Target: NYN domain protein from Mycobacteriaceae

Target sequence: MLRVLLVWDAPNLDMGLGAILGGRPSAENRPRFDALGRWLLERTAAYSADHADCLVEPEATVFTNIAPGSAEVVRPWVEALRNVGFAVFAKPKIDEDSDVDVDMLAHIELRSTEGLAGVLVASADGQAFREPLEIIAGDGVPVGVLGFREHASWALTSDILEFVDLEDIPGVFPEPCLGWV

Starting minibinder: MNAYELLDMVFSFLKENGVKDAYSLMRPGSPIYELFFRGHRLDISDDGVDLVDPDGNALPLTEDTVEALIAQ

All structures and changes in binding described here came from computational prediction, not from experiments.

## Mutant 1: S24D

S24D, in the binder's first strand, was strongly disfavored by the calculation. Ser24 had formed a backbone-to-backbone hydrogen bond with target Ala90, whereas the mutant could not be placed reliably on the target. Pairing backbones shuts out water, so a carboxylate here may have been costly to bury. The starting design remained the reference.

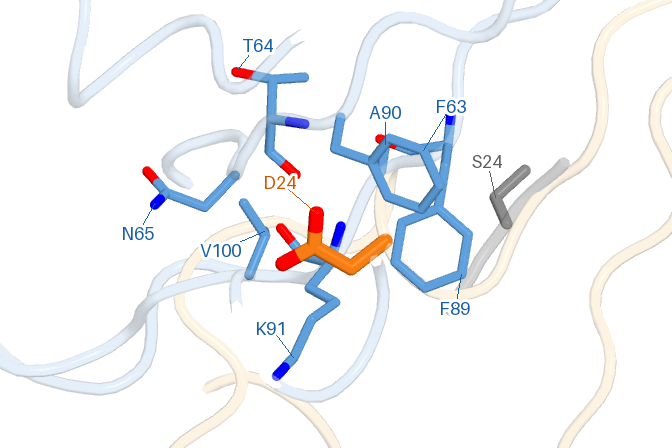
S24D laid onto the earlier pose near target Phe89, Ala90 and Lys91, with the old side chain gray, the new one orange and target residues blue. In every panel, a dashed line is a polar contact in that particular model; the discussion ignores those that don't recur across predictions.

## Mutant 2: S12T and M26Q

With S12T in the first helix and M26Q in the first strand, the modelled interaction got much weaker. Binder Thr12, like the serine, only grazed target Pro68 and Gly69. Gln26 kept the backbone hydrogen bond to target Val88 but lost methionine's packing against Val78 and Val88. A polar amide probably suited these valines poorly, though the mutations were not tested separately.

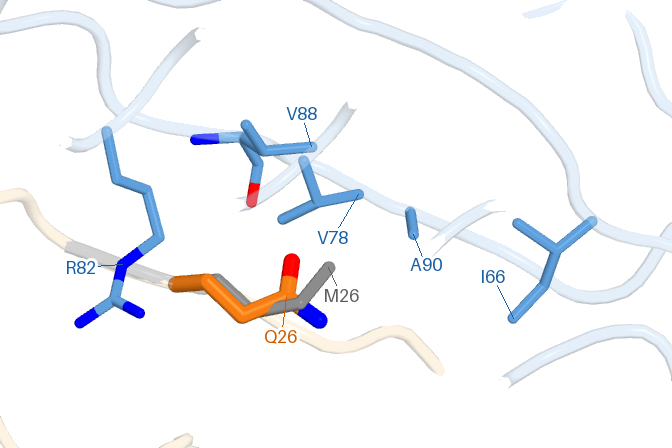
M26Q beside target Val78 and Val88.

## Mutant 3: F11W

F11W, in the first helix, ranked worse than the reference. Phe11 had rested against target Lys91 and Pro92, and tryptophan reached Ile66 and Ala90 as well. However, binder Asp8 lost its contact with target Pro68, and binder Lys15 with Ile94. The larger ring may have gained its contacts at the expense of the rest of the helix.

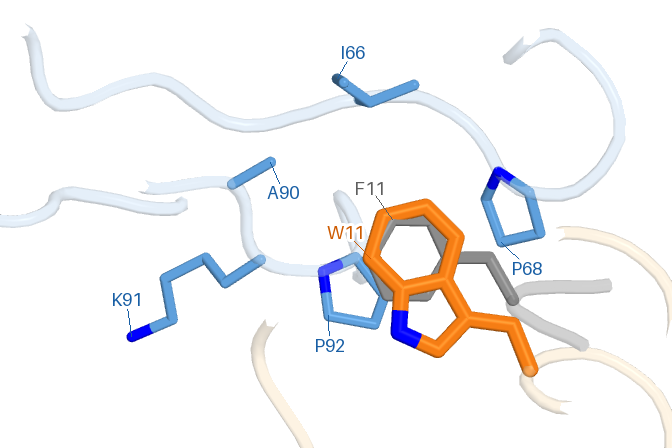
F11W among target Ile66, Ala90, Lys91 and Pro92.

## Mutant 4: K20W and S30A

The loop mutations K20W and S30A gave a large predicted loss. Binder Lys20 had lain against target Ile94 and formed a salt bridge with Asp95. In a shifted pose, Trp20 instead met Phe89, His107 and Leu110, hydrogen bonding to the histidine. Binder Ala30 lacked the serine's backbone hydrogen bond to target Arg82, and the helix contacts with target Pro68 and Ile94 loosened. The new aromatic contacts apparently did not make up for these losses.

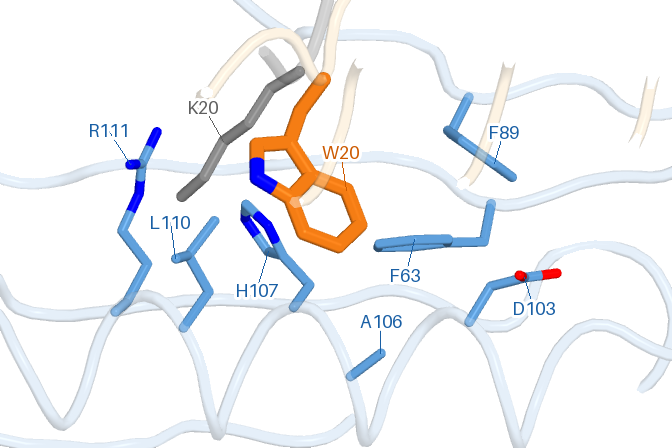
K20W near target Phe89, His107 and Leu110, with the old binder laid onto the new pose.

## Mutant 5: F11W and R27H

Combining F11W with R27H, in the loop after the first strand, made the modelled interaction weaker. Trp11 made the same contacts as in mutant 3. Binder His27 kept the backbone hydrogen bond to target Arg82 and removed a positive charge from near target Arg111. The binder's N-terminal end picked up contacts with target Glu72, while Met26 lost Val78. Any relief of charge repulsion seemed too small to offset the tryptophan.

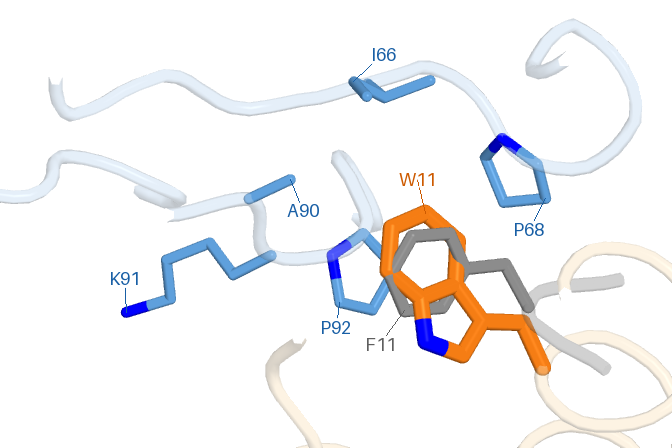
F11W with target Ile66, Pro68, Ala90, Lys91 and Pro92.

## Mutant 6: S24N and P28Q

S24N in the first strand, together with P28Q in the following loop, ranked far worse. Binder Ser24 had paired with target Ala90, and Pro28 had nestled against Arg82, Gly85, Phe86 and Ala87. The mutant had no dependable placement, so its contacts could not be read. A larger polar group at 24, the loss of proline's rigidity, or both could have been responsible.

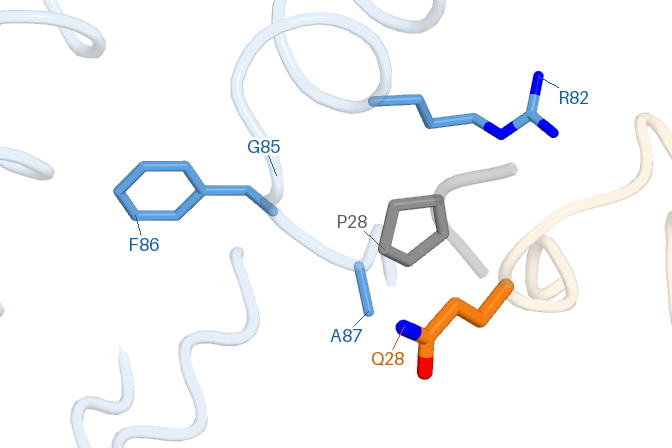
P28Q laid onto the earlier pose, by target Arg82, Gly85, Phe86 and Ala87.

## Mutant 7: Y4W and S12V

Y4W and S12V, both in the first helix, were favored by the calculation. Trp4 retained tyrosine's contacts with target Ala71, Val74, Arg75 and Val78 and extended to Ile66. Val12 settled against target Pro68, which serine had only brushed. Binder Phe11 also reached Ile66, and Asp8 exchanged its Pro68 contact for a hydrogen bond to the Ala71 backbone. Fuller coverage of this largely nonpolar patch was a plausible cause, with neither mutation isolated. This mutant became the reference.

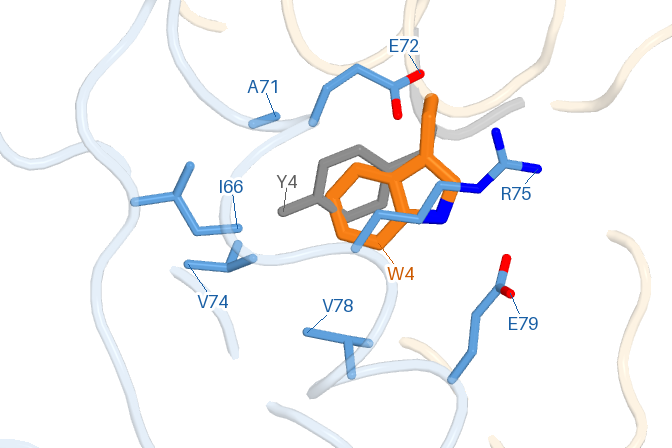
Y4W against target Ile66, Ala71, Val74, Arg75 and Val78.

## Mutant 8: S24E and L25E

The neighboring strand mutations S24E and L25E produced a large predicted loss. Binder Glu24 kept the backbone bond to target Ala90 and added packing there. Glu25, much like the leucine, only skimmed target Val88 and Phe89, and binder Trp4 lost Ile66. The contacts changed little for so large an effect, which may have reflected the cost of putting acidic groups along a nonpolar target strand.

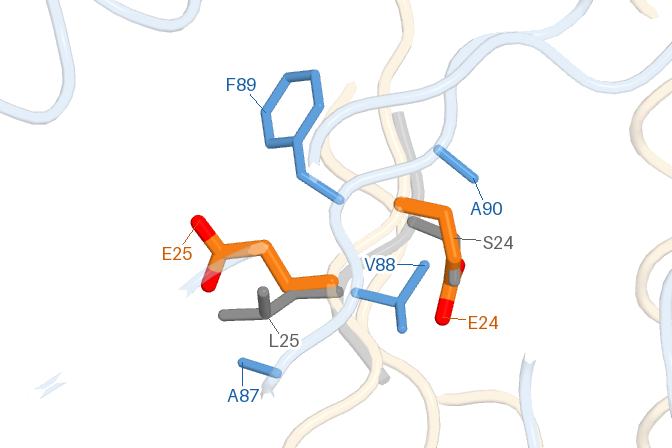
S24E and L25E along target Ala87, Val88, Phe89 and Ala90.

## Mutant 9: S24A and M26L

With S24A and M26L in the same strand, the modelled interaction got stronger. Both positions kept their backbone bonds, Ala24 to target Ala90 and Leu26 to Val88. Leucine still leaned on Val88 but lacked methionine's contact with Val78. Binder Phe11 gained target Lys91, while Trp4 lost Val74. Compact nonpolar side chains may have suited the paired strands, although the contacts offered no clear explanation. Both mutations were carried into the new reference.

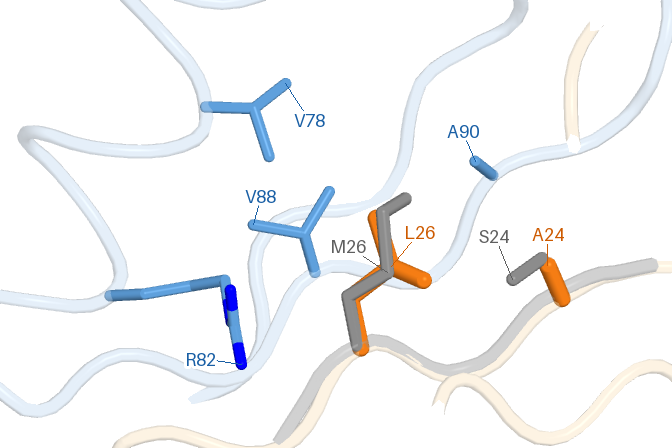
M26L and S24A near target Val78, Val88 and Ala90.

## Mutant 10: D8Y and F11K

D8Y and F11K, in the first helix, were heavily disfavored. Binder Asp8 had hydrogen bonded to the backbone of target Gly69, Ser70 and Ala71, and Phe11 had sat among Ile66, Pro68, Ala90, Lys91 and Pro92. The prediction found no trustworthy arrangement for the mutant. Tyrosine probably could not reproduce the short carboxylate's bonds, and lysine put a charge in a mostly nonpolar site; either might have sufficed.

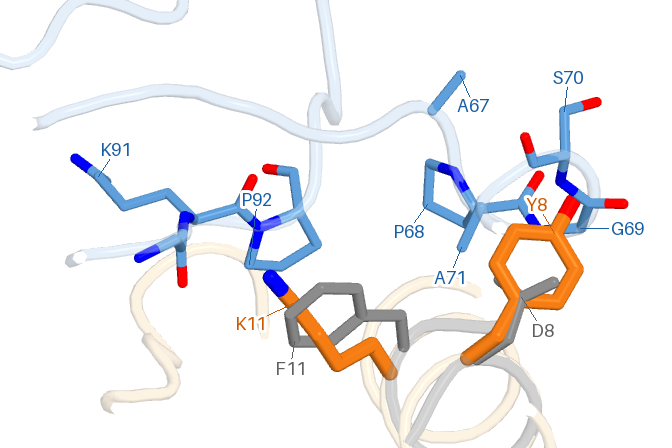
D8Y and F11K laid onto the earlier pose, near target Pro68, Gly69, Ala71, Lys91 and Pro92.

## Mutant 11: K15V and P28M

K15V in the first helix and P28M in the loop ranked worse. Binder Val15 kept target Ile94 but traded Pro68 for Pro92. Of proline's partners, target Arg82, Gly85, Phe86 and Ala87, Met28 retained only Gly85. Binder Phe11 also lost Ile66, Pro68 and Ala90. Packing thus thinned at both helix and loop, suggesting that shape mattered as well as nonpolar character.

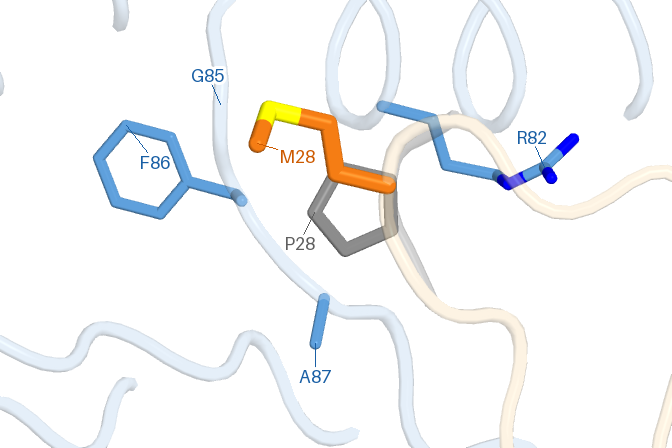
P28M beside target Arg82, Gly85, Phe86 and Ala87.

## Mutant 12: T65E

T65E, in the binder's second helix, brought a predicted gain and became the reference. Neither threonine nor glutamate made a lasting contact with the target, so the interface did not explain the result. Glutamate generally suits a helix better than threonine does, and an indirect effect on the binder's fold was possible.

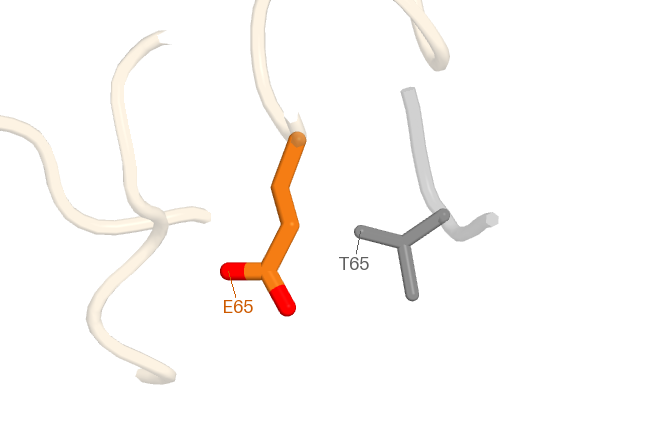
T65E, with the old binder laid onto the new pose and no target residue close enough to draw.

## Mutant 13: T62D

T62D, in a binder loop shortly before the second helix, left the ranking essentially unchanged. Neither residue engaged the target consistently, which fitted a neutral exchange of small polar side chains. The reference kept Thr62.

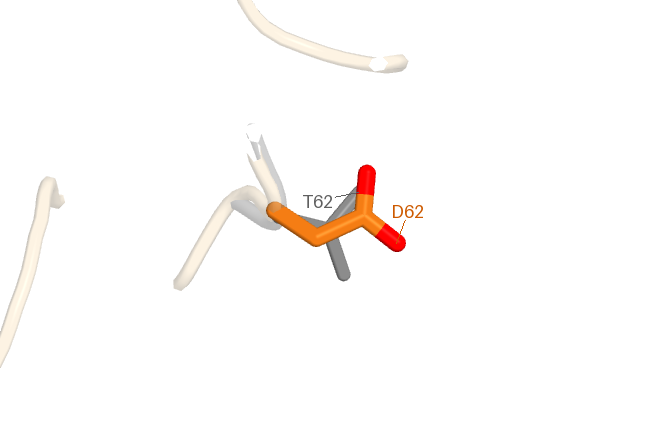
T62D, with no target residue near enough to be shown.

## Mutant 14: A24G and L26I

A24G and L26I, in the first strand, made the modelled interaction much weaker. The backbone bonds to target Ala90 and Val88 survived, but Ile26 leaned on Val78 and Arg82 instead of Val88, and binder Phe11 lost Lys91. Glycine's flexibility may have loosened the strand, or isoleucine's branching close to the backbone may have fitted poorly; the pair could not distinguish these.

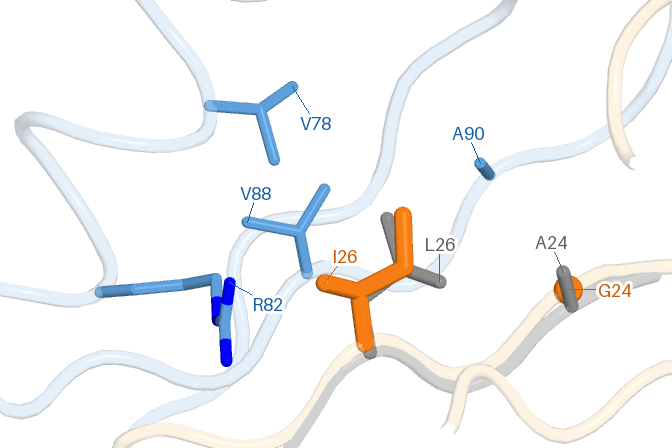
L26I and A24G near target Val78, Arg82, Val88 and Ala90.

## Mutant 15: V12I and K20E

V12I in the first helix and K20E in the following loop ranked about level with the reference and were not kept. Binder Ile12 added target Gly69 to the Pro68 contact, while Asp8 lost its bond to the Ala71 backbone. Lys20 had been only marginally in touch with target Asp95 in this reference, and Glu20 was equally marginal at Lys91. That may explain why reversing the charge was tolerated.

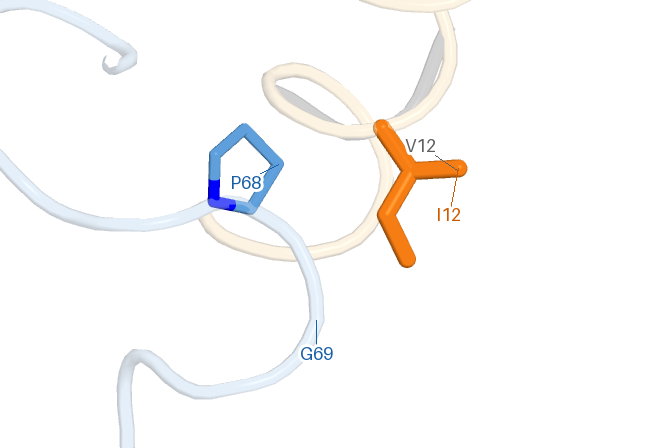
V12I beside target Pro68 and Gly69.

## Final design

Mutant 12 was the best overall, carrying Y4W, S12V, S24A, M26L and T65E. It ranked far better than the start, with a confidently predicted interface.

Final sequence: MNAWELLDMVFVFLKENGVKDAYALLRPGSPIYELFFRGHRLDISDDGVDLVDPDGNALPLTEDEVEALIAQ

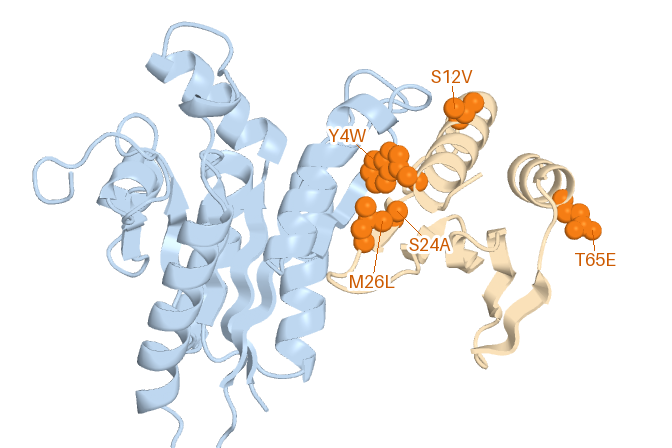
The final complex, with the target pale blue, the binder pale orange and side chains that differ from the start as orange spheres.

## What the predictions favored

The preferred binder helix placed Trp4 against target Ile66, Ala71, Arg75 and Val78, and Asp8 at the backbone of Gly69 and Ala71. Phe11 filled the site between Ile66, Pro68 and Ala90 to Pro92. A branched nonpolar residue at 12 covered Pro68, and Lys15 spanned Pro68 and Ile94.

The binder strand paired with target Val88 and Ala90, and did best with alanine at 24 and leucine at 26, alongside Tyr23 against target Phe89. In the next loop, Pro28 fitted against target Arg82 and Gly85 to Ala87, while the backbones of Arg27 and Ser30 bonded to Arg82. Away from the interface, Glu65 was favored for unclear reasons.

The clearest things to avoid were aspartate at binder position 24 and tryptophan at 11. On evidence from paired mutations only, the predictions also disfavored asparagine, glutamate or glycine at 24, glutamate at 25, glutamine or isoleucine at 26, tryptophan at 20, and replacing Asp8, Lys15, Pro28 or Ser30.